Client: The target is a putative PAS/PAC sensor protein from Methanomicrobiales, possibly just one domain of it: MDLQELLENILKGAKYLGTFSLTDMLAFAASRRLHALAVAKEGNKQFYLAFLNGEPEGAIYIDSEGALYGDKAVVYIREGRQYVLCDVKPEIIDALVMGCRIFEKGHIRKNITYSVPEIGKKSEGLGVVTLTVRREKMPQNGVRVSIRKDGKIVGSDVTTGNGTVSFRVMYGTYTCIVQDRSQVVTRFTINFDEAHPSHILDL

The starting design is a 71-residue minibinder: GEQEEIRRLQKGIREVLELAKNSPAPENQYNEGYDRRIVNALGEYTLMDLRIIFDALLFFYLIDERYAAQQ

Here is the predicted structure of the unmutated complex.
Amino acid sequence: MDLQELLENILKGAKYLGTFSLTDMLAFAASRRLHALAVAKEGNKQFYLAFLNGEPEGAIYIDSEGALYGDKAVVYIREGRQYVLCDVKPEIIDALVMGCRIFEKGHIRKNITYSVPEIGKKSEGLGVVTLTVRREKMPQNGVRVSIRKDGKIVGSDVTTGNGTVSFRVMYGTYTCIVQDRSQVVTRFTINFDEAHPSHILDL
Amino acid sequence: GEQEEIRRLQKGIREVLELAKNSPAPENQYNEGYDRRIVNALGEYTLMDLRIIFDALLFFYLIDERYAAQQ
């Protein structure tokens, strides 16, 4: 049995509860302490979120290249999609989440909001930060880079052929999270200001 | 019959959970709390639920090792 067949069998026996945005789904599941499985599909991509007693406990991301589980999959669970939510027996959710458990549950709530920097009157200022991802001094294309400020994701993009991504954000201190294809997640702290608009992230 | 299949699946679920508990795989997400909840209610599951539970556990604890090796 493959993963998609397993998930389809779970959903086939499940009661449809509704279709929700990510934010509304999280609130709905929490308020009713649901045991549930949610799915969103976008082309050949599939996004699953499993709830146990109202809290997201498991995640699965599937594309044409394979599957990611747990905290790795949560990166793809974002606002801007409609999630079909189905009621599922708790024991089925227990068995499922043991293979796809989320340990850093705060990442889901941060993924529901993109912050646009406030165009300020007395604020420090706005600029474009450019990040270059390298390994052994070689630029790395196709690497996902997410930046956060005060625990909130403010941008996420994939590096180009020259290893770069850019974000229009306020000056300040950011955490950069780099996830490459070797399954390594590396974290960096940068101070973005007028004098330092470009930063190199060495893996 | 059906009762024999139920008993076989219940035994199989206990065996896969024991394998998961002892698995050295770096992707092993075994959780004793989830194990206990599954095992405590084994006698209450329908045949269909037992098949789904067994398939989910088997997929993650036997197939994951083979799937990871293909990466």
């Amino acid at each position: 049995m493959d993963l998609q067949e397993l998930l389809e069998n779970i959903l086939k026996g499940a009661k449809y509860l509704g279709t929700f945005s990510l934010t509304d789904m999280l609130a709905f599941a929490a308020s009713r302490r649901l045991h549930a499985l949610a799915v969103a599909k976008e082309g050949n991509k599939q996004f699953y979120l499993a709830f146990l007693n109202g809290e997201p406990e498991g995640a699965i991301y599937i594309d044409s290249e394979g599957a990611l589980y747990g905290d790795k999959a949560v990166v793809y669970i974002r606002e801007g999609r409609q999630y079909v939510l189905c009621d599922v027996k708790p024991e089925i959710i227990d068995a499922l989440v043991m293979g796809c458990r989320i340990f850093e549950k705060g990442h889901i709530r941060k993924n529901i909001t993109y912050s646009v920097p406030e165009i300020g009157k007395k604020s420090e200022g706005l600029g474009v930060v450019t990040l270059t991802v390298r390994r052994e001094k070689m630029p790395q294309n196709g690497v996902r880079v997410s930046i956060r400020k005060d625990g909130k994701i403010v941008g996420s993009d994939v590096t180009t052929g020259n290893g770069t991504v850019s974000f229009r954000v306020m000056y300040g201190t950011y955490t950069c999270i780099v996830q490459d294809r070797s399954q390594v997640v590396t974290r960096f702290t940068i101070n973005f200001d007028e004098a330092h608009p470009s930063h190199i992230l060495d893996l | 019959g059906e009762q024999e299949e139920i008993r076989r699946l219940q035994k199989g679920i206990r065996e896969v959970l024991e394998l998961a508990k002892n698995s050295p795989a770096p992707e092993n997400q075994y959780n004793e709390g989830y194990d206990r909840r599954i095992v405590n209610a084994l006698g209450e599951y329908t045949l269909m639920d037992l098949r789904i539970i067994f398939d989910a556990l088997l997929f993650f604890y036997l197939i994951d090792e083979r799937y990871a090796a293909q990466q």

What is the site like?

Consultant: It is mostly helical. One target stretch includes L3, L6, N9 and I10, and another runs from E91 to G99, mixing acidic and hydrophobic residues. Strands and loops complete the surface. The structures and binding outcomes here are all predictions, with no affinity measurements behind them.

Client: The first round combines N28R in a loop with M48R and I63E in helix 3. How does it fare?

Consultant: The combination is expected to help greatly, and it becomes the current lead. The starting design cannot be placed reliably on the target, but this one can. R48 hydrogen-bonds to the backbone of target N9, E63 rests against target Y69 and hydrogen-bonds to it, and R28 grazes target M98 and G99. Both helix changes replace hydrophobic side chains with polar ones that find partners, though no single change can take the credit.

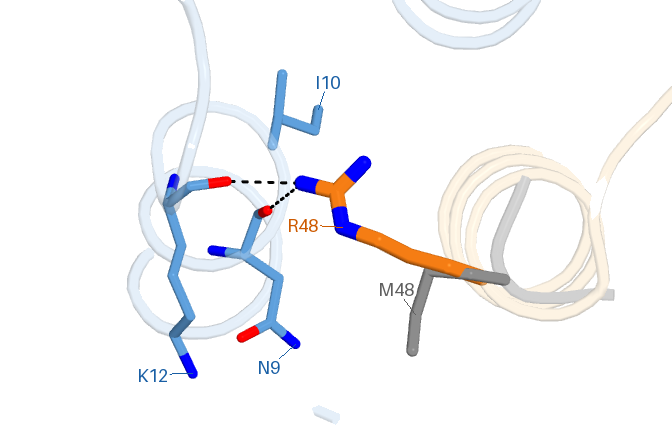
M48R is shown near target N9, I10 and K12, with the old side chain gray, the new one orange and target residues blue. Here and below, any dashes link polar atoms that lie close in one sampled model; the discussion ignores those that don't recur across predictions.

Client: What about D64Y, in helix 3?

Consultant: It is expected to help a great deal, and it is kept. Aspartate has no lasting contact with the target, whereas tyrosine lies against target G99 and hydrogen-bonds to its backbone. Glycine has no side chain, which probably lets a flat ring come close.

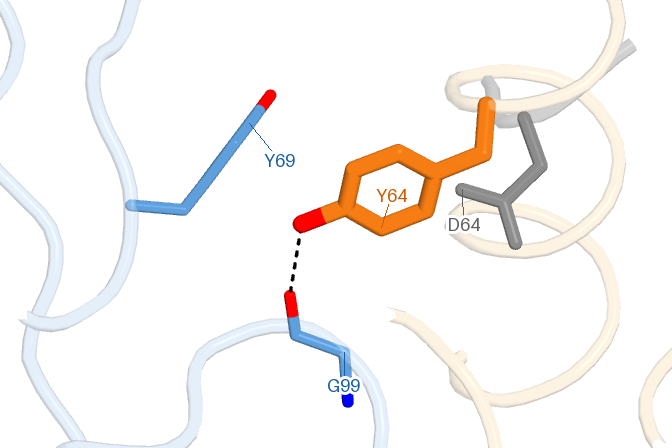
D64Y is shown with target Y69 and G99.

Client: And N31W in a loop, with Y34M and A41Y in helix 2?

Consultant: This set is expected to hurt badly, so the current lead stands. W31 sits more fully on target M98, but Y41 finds no stable partner. M34 keeps target V97 and M98 and reaches R101, while giving up the tyrosine's contacts with L52 and D94. Binder Y64 also loses its hold on target G99. Those losses seem to outweigh new contacts from binder Y30 and L57, but the blame cannot be divided among the changes.

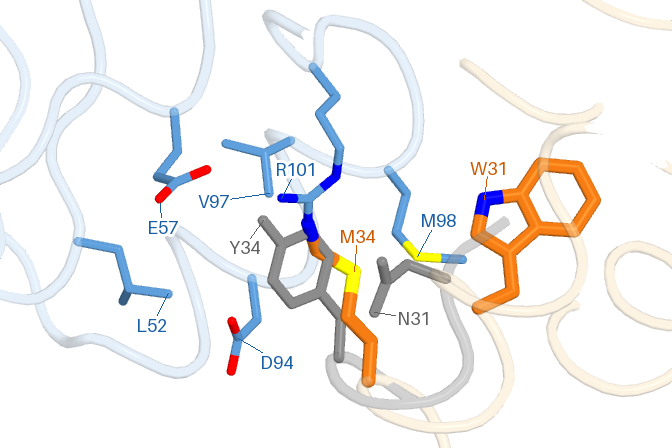
Y34M and N31W are shown with target L52, D94, V97, M98 and R101.

Client: How does Y67M, in helix 3, compare?

Consultant: That change is expected to help, and it joins the current lead. The tyrosine makes no consistent contact, while methionine settles against target Y69. A flexible, sulfur-containing chain may fit against that ring more easily.

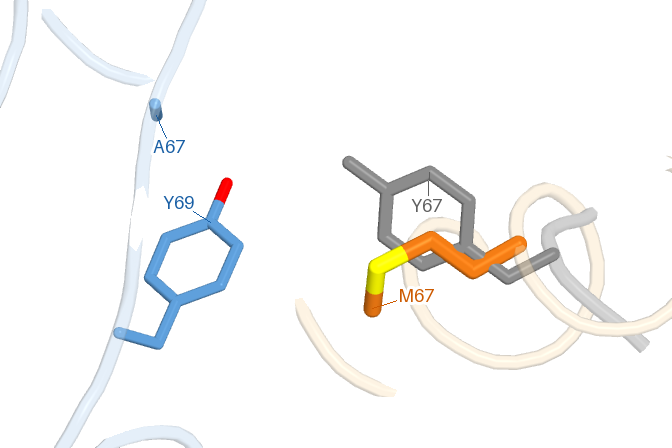
Y67M is shown with target A67 and Y69.

Client: Suppose the loop takes R28W while helix 2 takes Y34I and R37N.

Consultant: Together they are expected to hurt, and they are dropped. W28 gains contact with target M98, and binder Q29 with target F103. However, I34 retains only D94 and M98 from the broad target patch that tyrosine covers. The shorter, neutral N37 also cannot replace arginine's salt bridge to target D94. Either loss could matter.

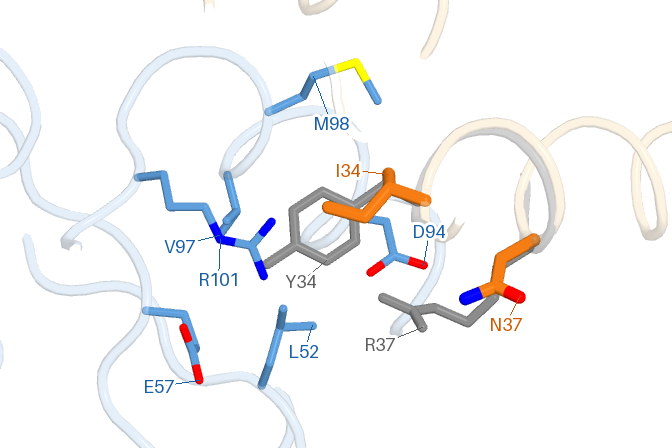
Y34I and R37N are shown with target L52, D94, V97, M98 and R101.

Client: What happens with Y30I in the loop, plus I53K and D55F in helix 3?

Consultant: They are expected to hurt severely, and none is kept. The variant has no reliable placement, so only the old contacts offer clues. Y30 skims target M98 and R101, D55 meets target M1, and I53 nestles among target E91, I92 and A95. Putting a charged lysine in that partly hydrophobic spot is a plausible cause, though this round does not isolate it.

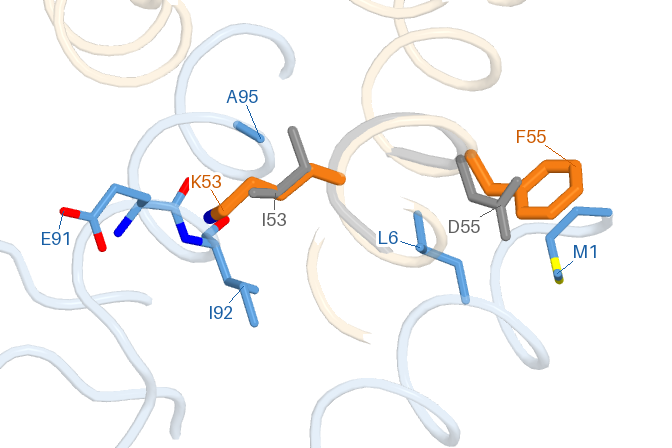
D55F and I53K are shown with target M1, L6, E91, I92 and A95, with the variant laid onto the earlier design's pose.

Client: What does Y45L do, in the loop before helix 3?

Consultant: Leucine is expected to help here, and it is carried forward. Both side chains lean on target E91, and binder A41 now does too. The smaller residue may let helix 2 sit closer, but the contacts offer little further explanation.

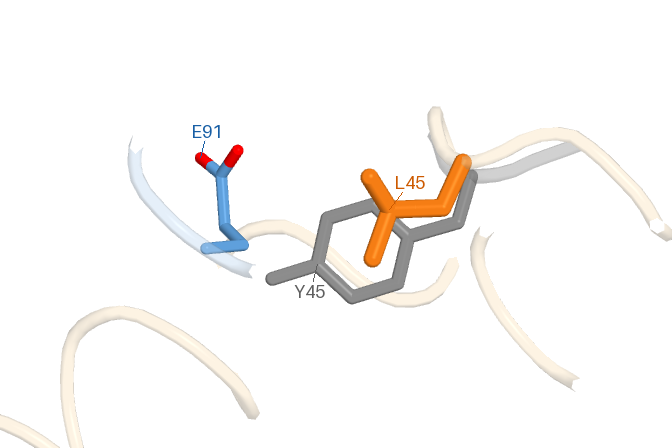
Y45L is shown with target E91.

Client: And I52Y, in helix 3?

Consultant: It is expected to make little difference, so I52 stays. Tyrosine keeps the contacts with target I10 and I92, reaches N9 and hydrogen-bonds to its backbone. Meanwhile binder R48 loses its own bond to that backbone, and other contacts shift. This looks like one interaction traded for another.

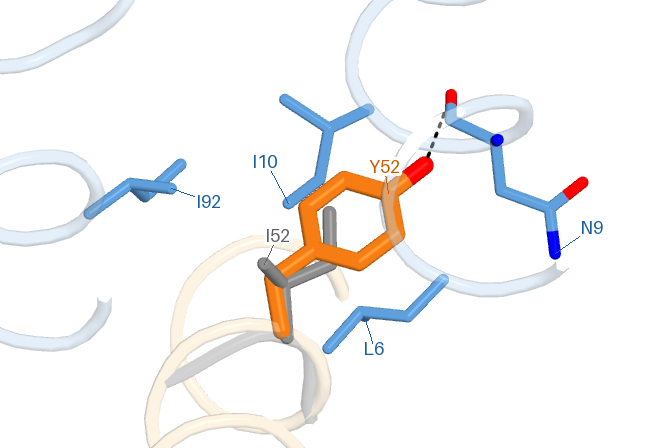
I52Y is shown with target L6, N9, I10 and I92, with the old binder laid onto the new pose.

Client: How about Y34V in helix 2, with R48S and F60L in helix 3?

Consultant: This round is expected to hurt a lot, leaving the current lead in place. Each side chain shrinks and loses partners. V34 holds only target D94, S48 lacks the bond to target N9, and L60 keeps target G99 but leaves Y69 and L96. A new contact between binder F59 and target L6 apparently cannot compensate.

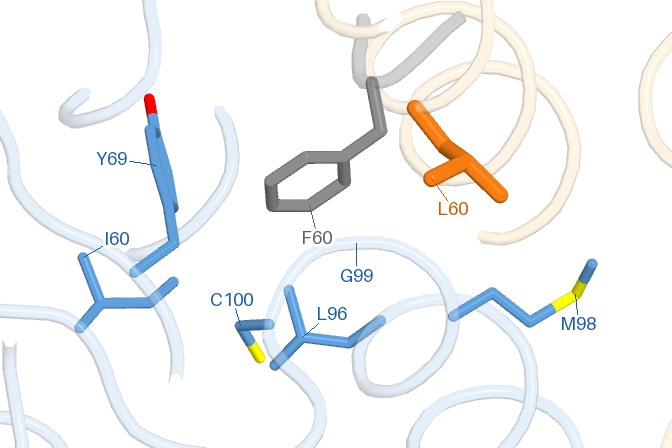
F60L is shown with target I60, Y69, L96, M98, G99 and C100.

Client: What if F60L is the only change?

Consultant: Even alone it is expected to hurt greatly, so F60 remains. Leucine still touches target L96 and G99 but not Y69, and binder E63 loses its hydrogen bond to that tyrosine. Phenylalanine probably supplies a ring-to-ring contact that also steadies the neighboring bond. This change could account for much of the previous round's result, although that does not clear the other two.

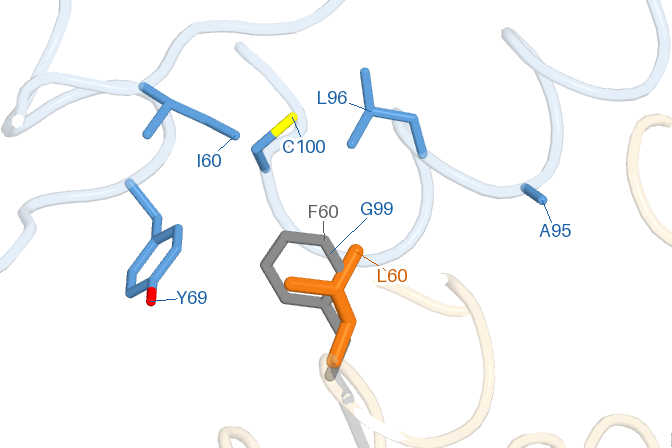
F60L is shown with target I60, Y69, A95, L96, G99 and C100.

Client: What about D49E, also in helix 3?

Consultant: The expected effect is neutral, and D49 is retained. Either acid forms a salt bridge with target K89. Glutamate gives up contact with target I92, while binder L45 picks up target K89. With the charge pair intact, the extra length seems tolerable.

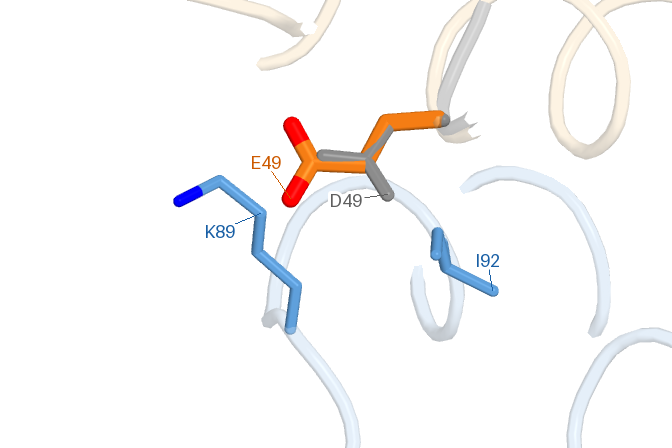
D49E is shown with target K89 and I92.

Client: And D35A, in helix 2?

Consultant: It is expected neither to help nor to hurt, so it is not adopted. Both residues only brush target M98, suggesting that this side chain adds little to the interface.

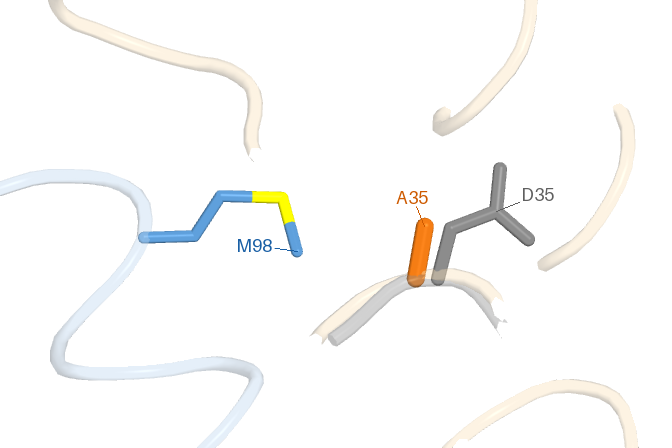
D35A is shown with target M98.

Client: How does F59P fare, in helix 3?

Consultant: Proline is expected to hurt sharply, and the current lead keeps F59. The ring's contact with target L3 disappears. Binder A56, F60 and E63 also lose interactions with target L6, L96 and Y69, respectively, although helix 2 gains some contact. Proline lacks the backbone hydrogen that helical bonding needs, so a distorted helix may explain why the damage spreads.

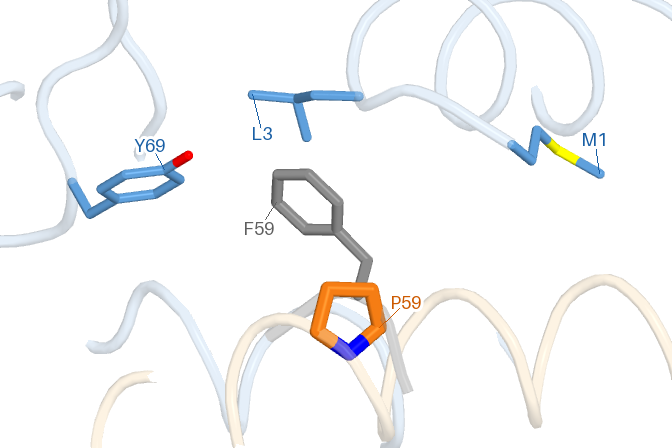
F59P is shown with target M1, L3 and Y69.

Client: What comes of Q29V, in the loop before helix 2?

Consultant: No real difference is expected, and Q29 stays. Glutamine and valine each make only glancing contact with target M98, so the more hydrophobic side chain appears to add nothing.

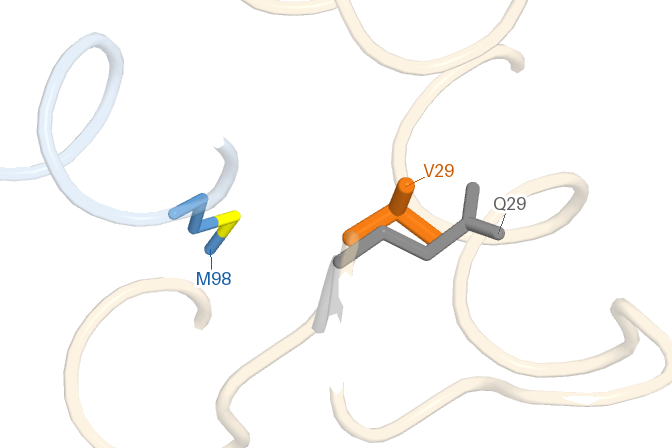
Q29V is shown with target M98.

Client: And P26M, in the same loop?

Consultant: This change is expected to help, and it enters the current lead. Proline has no persistent contact, and methionine merely grazes target M98. The gains appear nearby: binder R28 now rests on target F103, and binder Q29 forms backbone hydrogen bonds with target R101. Removing a rigid proline may free the loop to fit the target.

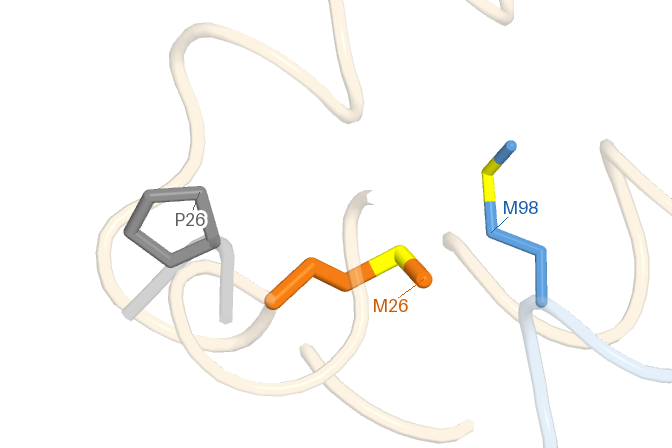
P26M is shown with target M98, with the old binder laid onto the new pose.

Client: Which design ranks best overall?

Consultant: The one carrying P26M, N28R, Y45L, M48R, I63E, D64Y and Y67M, which is predicted to bind far better than the start: GEQEEIRRLQKGIREVLELAKNSPAMERQYNEGYDRRIVNALGELTLRDLRIIFDALLFFYLEYERMAAQQ

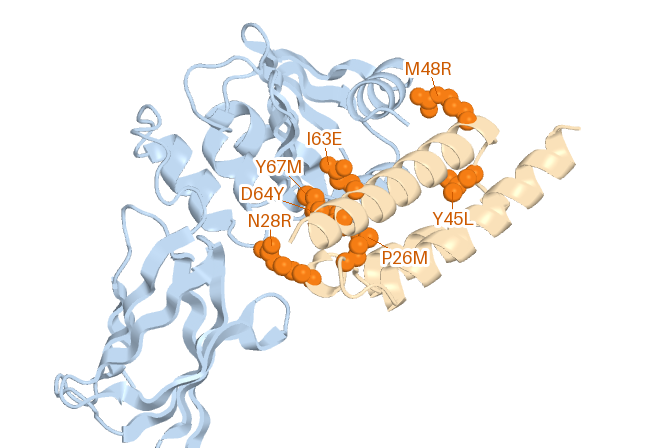
The final complex is shown with the target pale blue, the binder pale orange and side chains that differ from the start as orange spheres.

Client: So what does this target want from a binder?

Consultant: The predictions favor an unbroken helix 3 with a hydrophobic face. Binder I52, I53, A56, L57 and F59 cover target L3, L6, I10, I92 and A95. Position 60 favors phenylalanine over leucine, spanning target Y69, L96 and G99. Tyrosine at 64 suits target G99, and methionine at 67 suits target Y69.

Around that face, the favored design pairs binder R37 with target D94, an acid at 49 with target K89, R48 with the backbone of target N9, and E63 with target Y69. Binder Y34 covers the patch around target V97 and M98, though its replacements all come with other changes. In the loops, the predictions prefer leucine to tyrosine at 45 and methionine to proline at 26.

They argue against proline at 59 and leucine at 60, and less certainly against a charge at 53 or smaller residues at 34, 37 and 48. The changes at 29, 35, 49 and 52 bring no expected gain, even where one creates a hydrogen bond, so weigh each new contact against what its neighbors lose.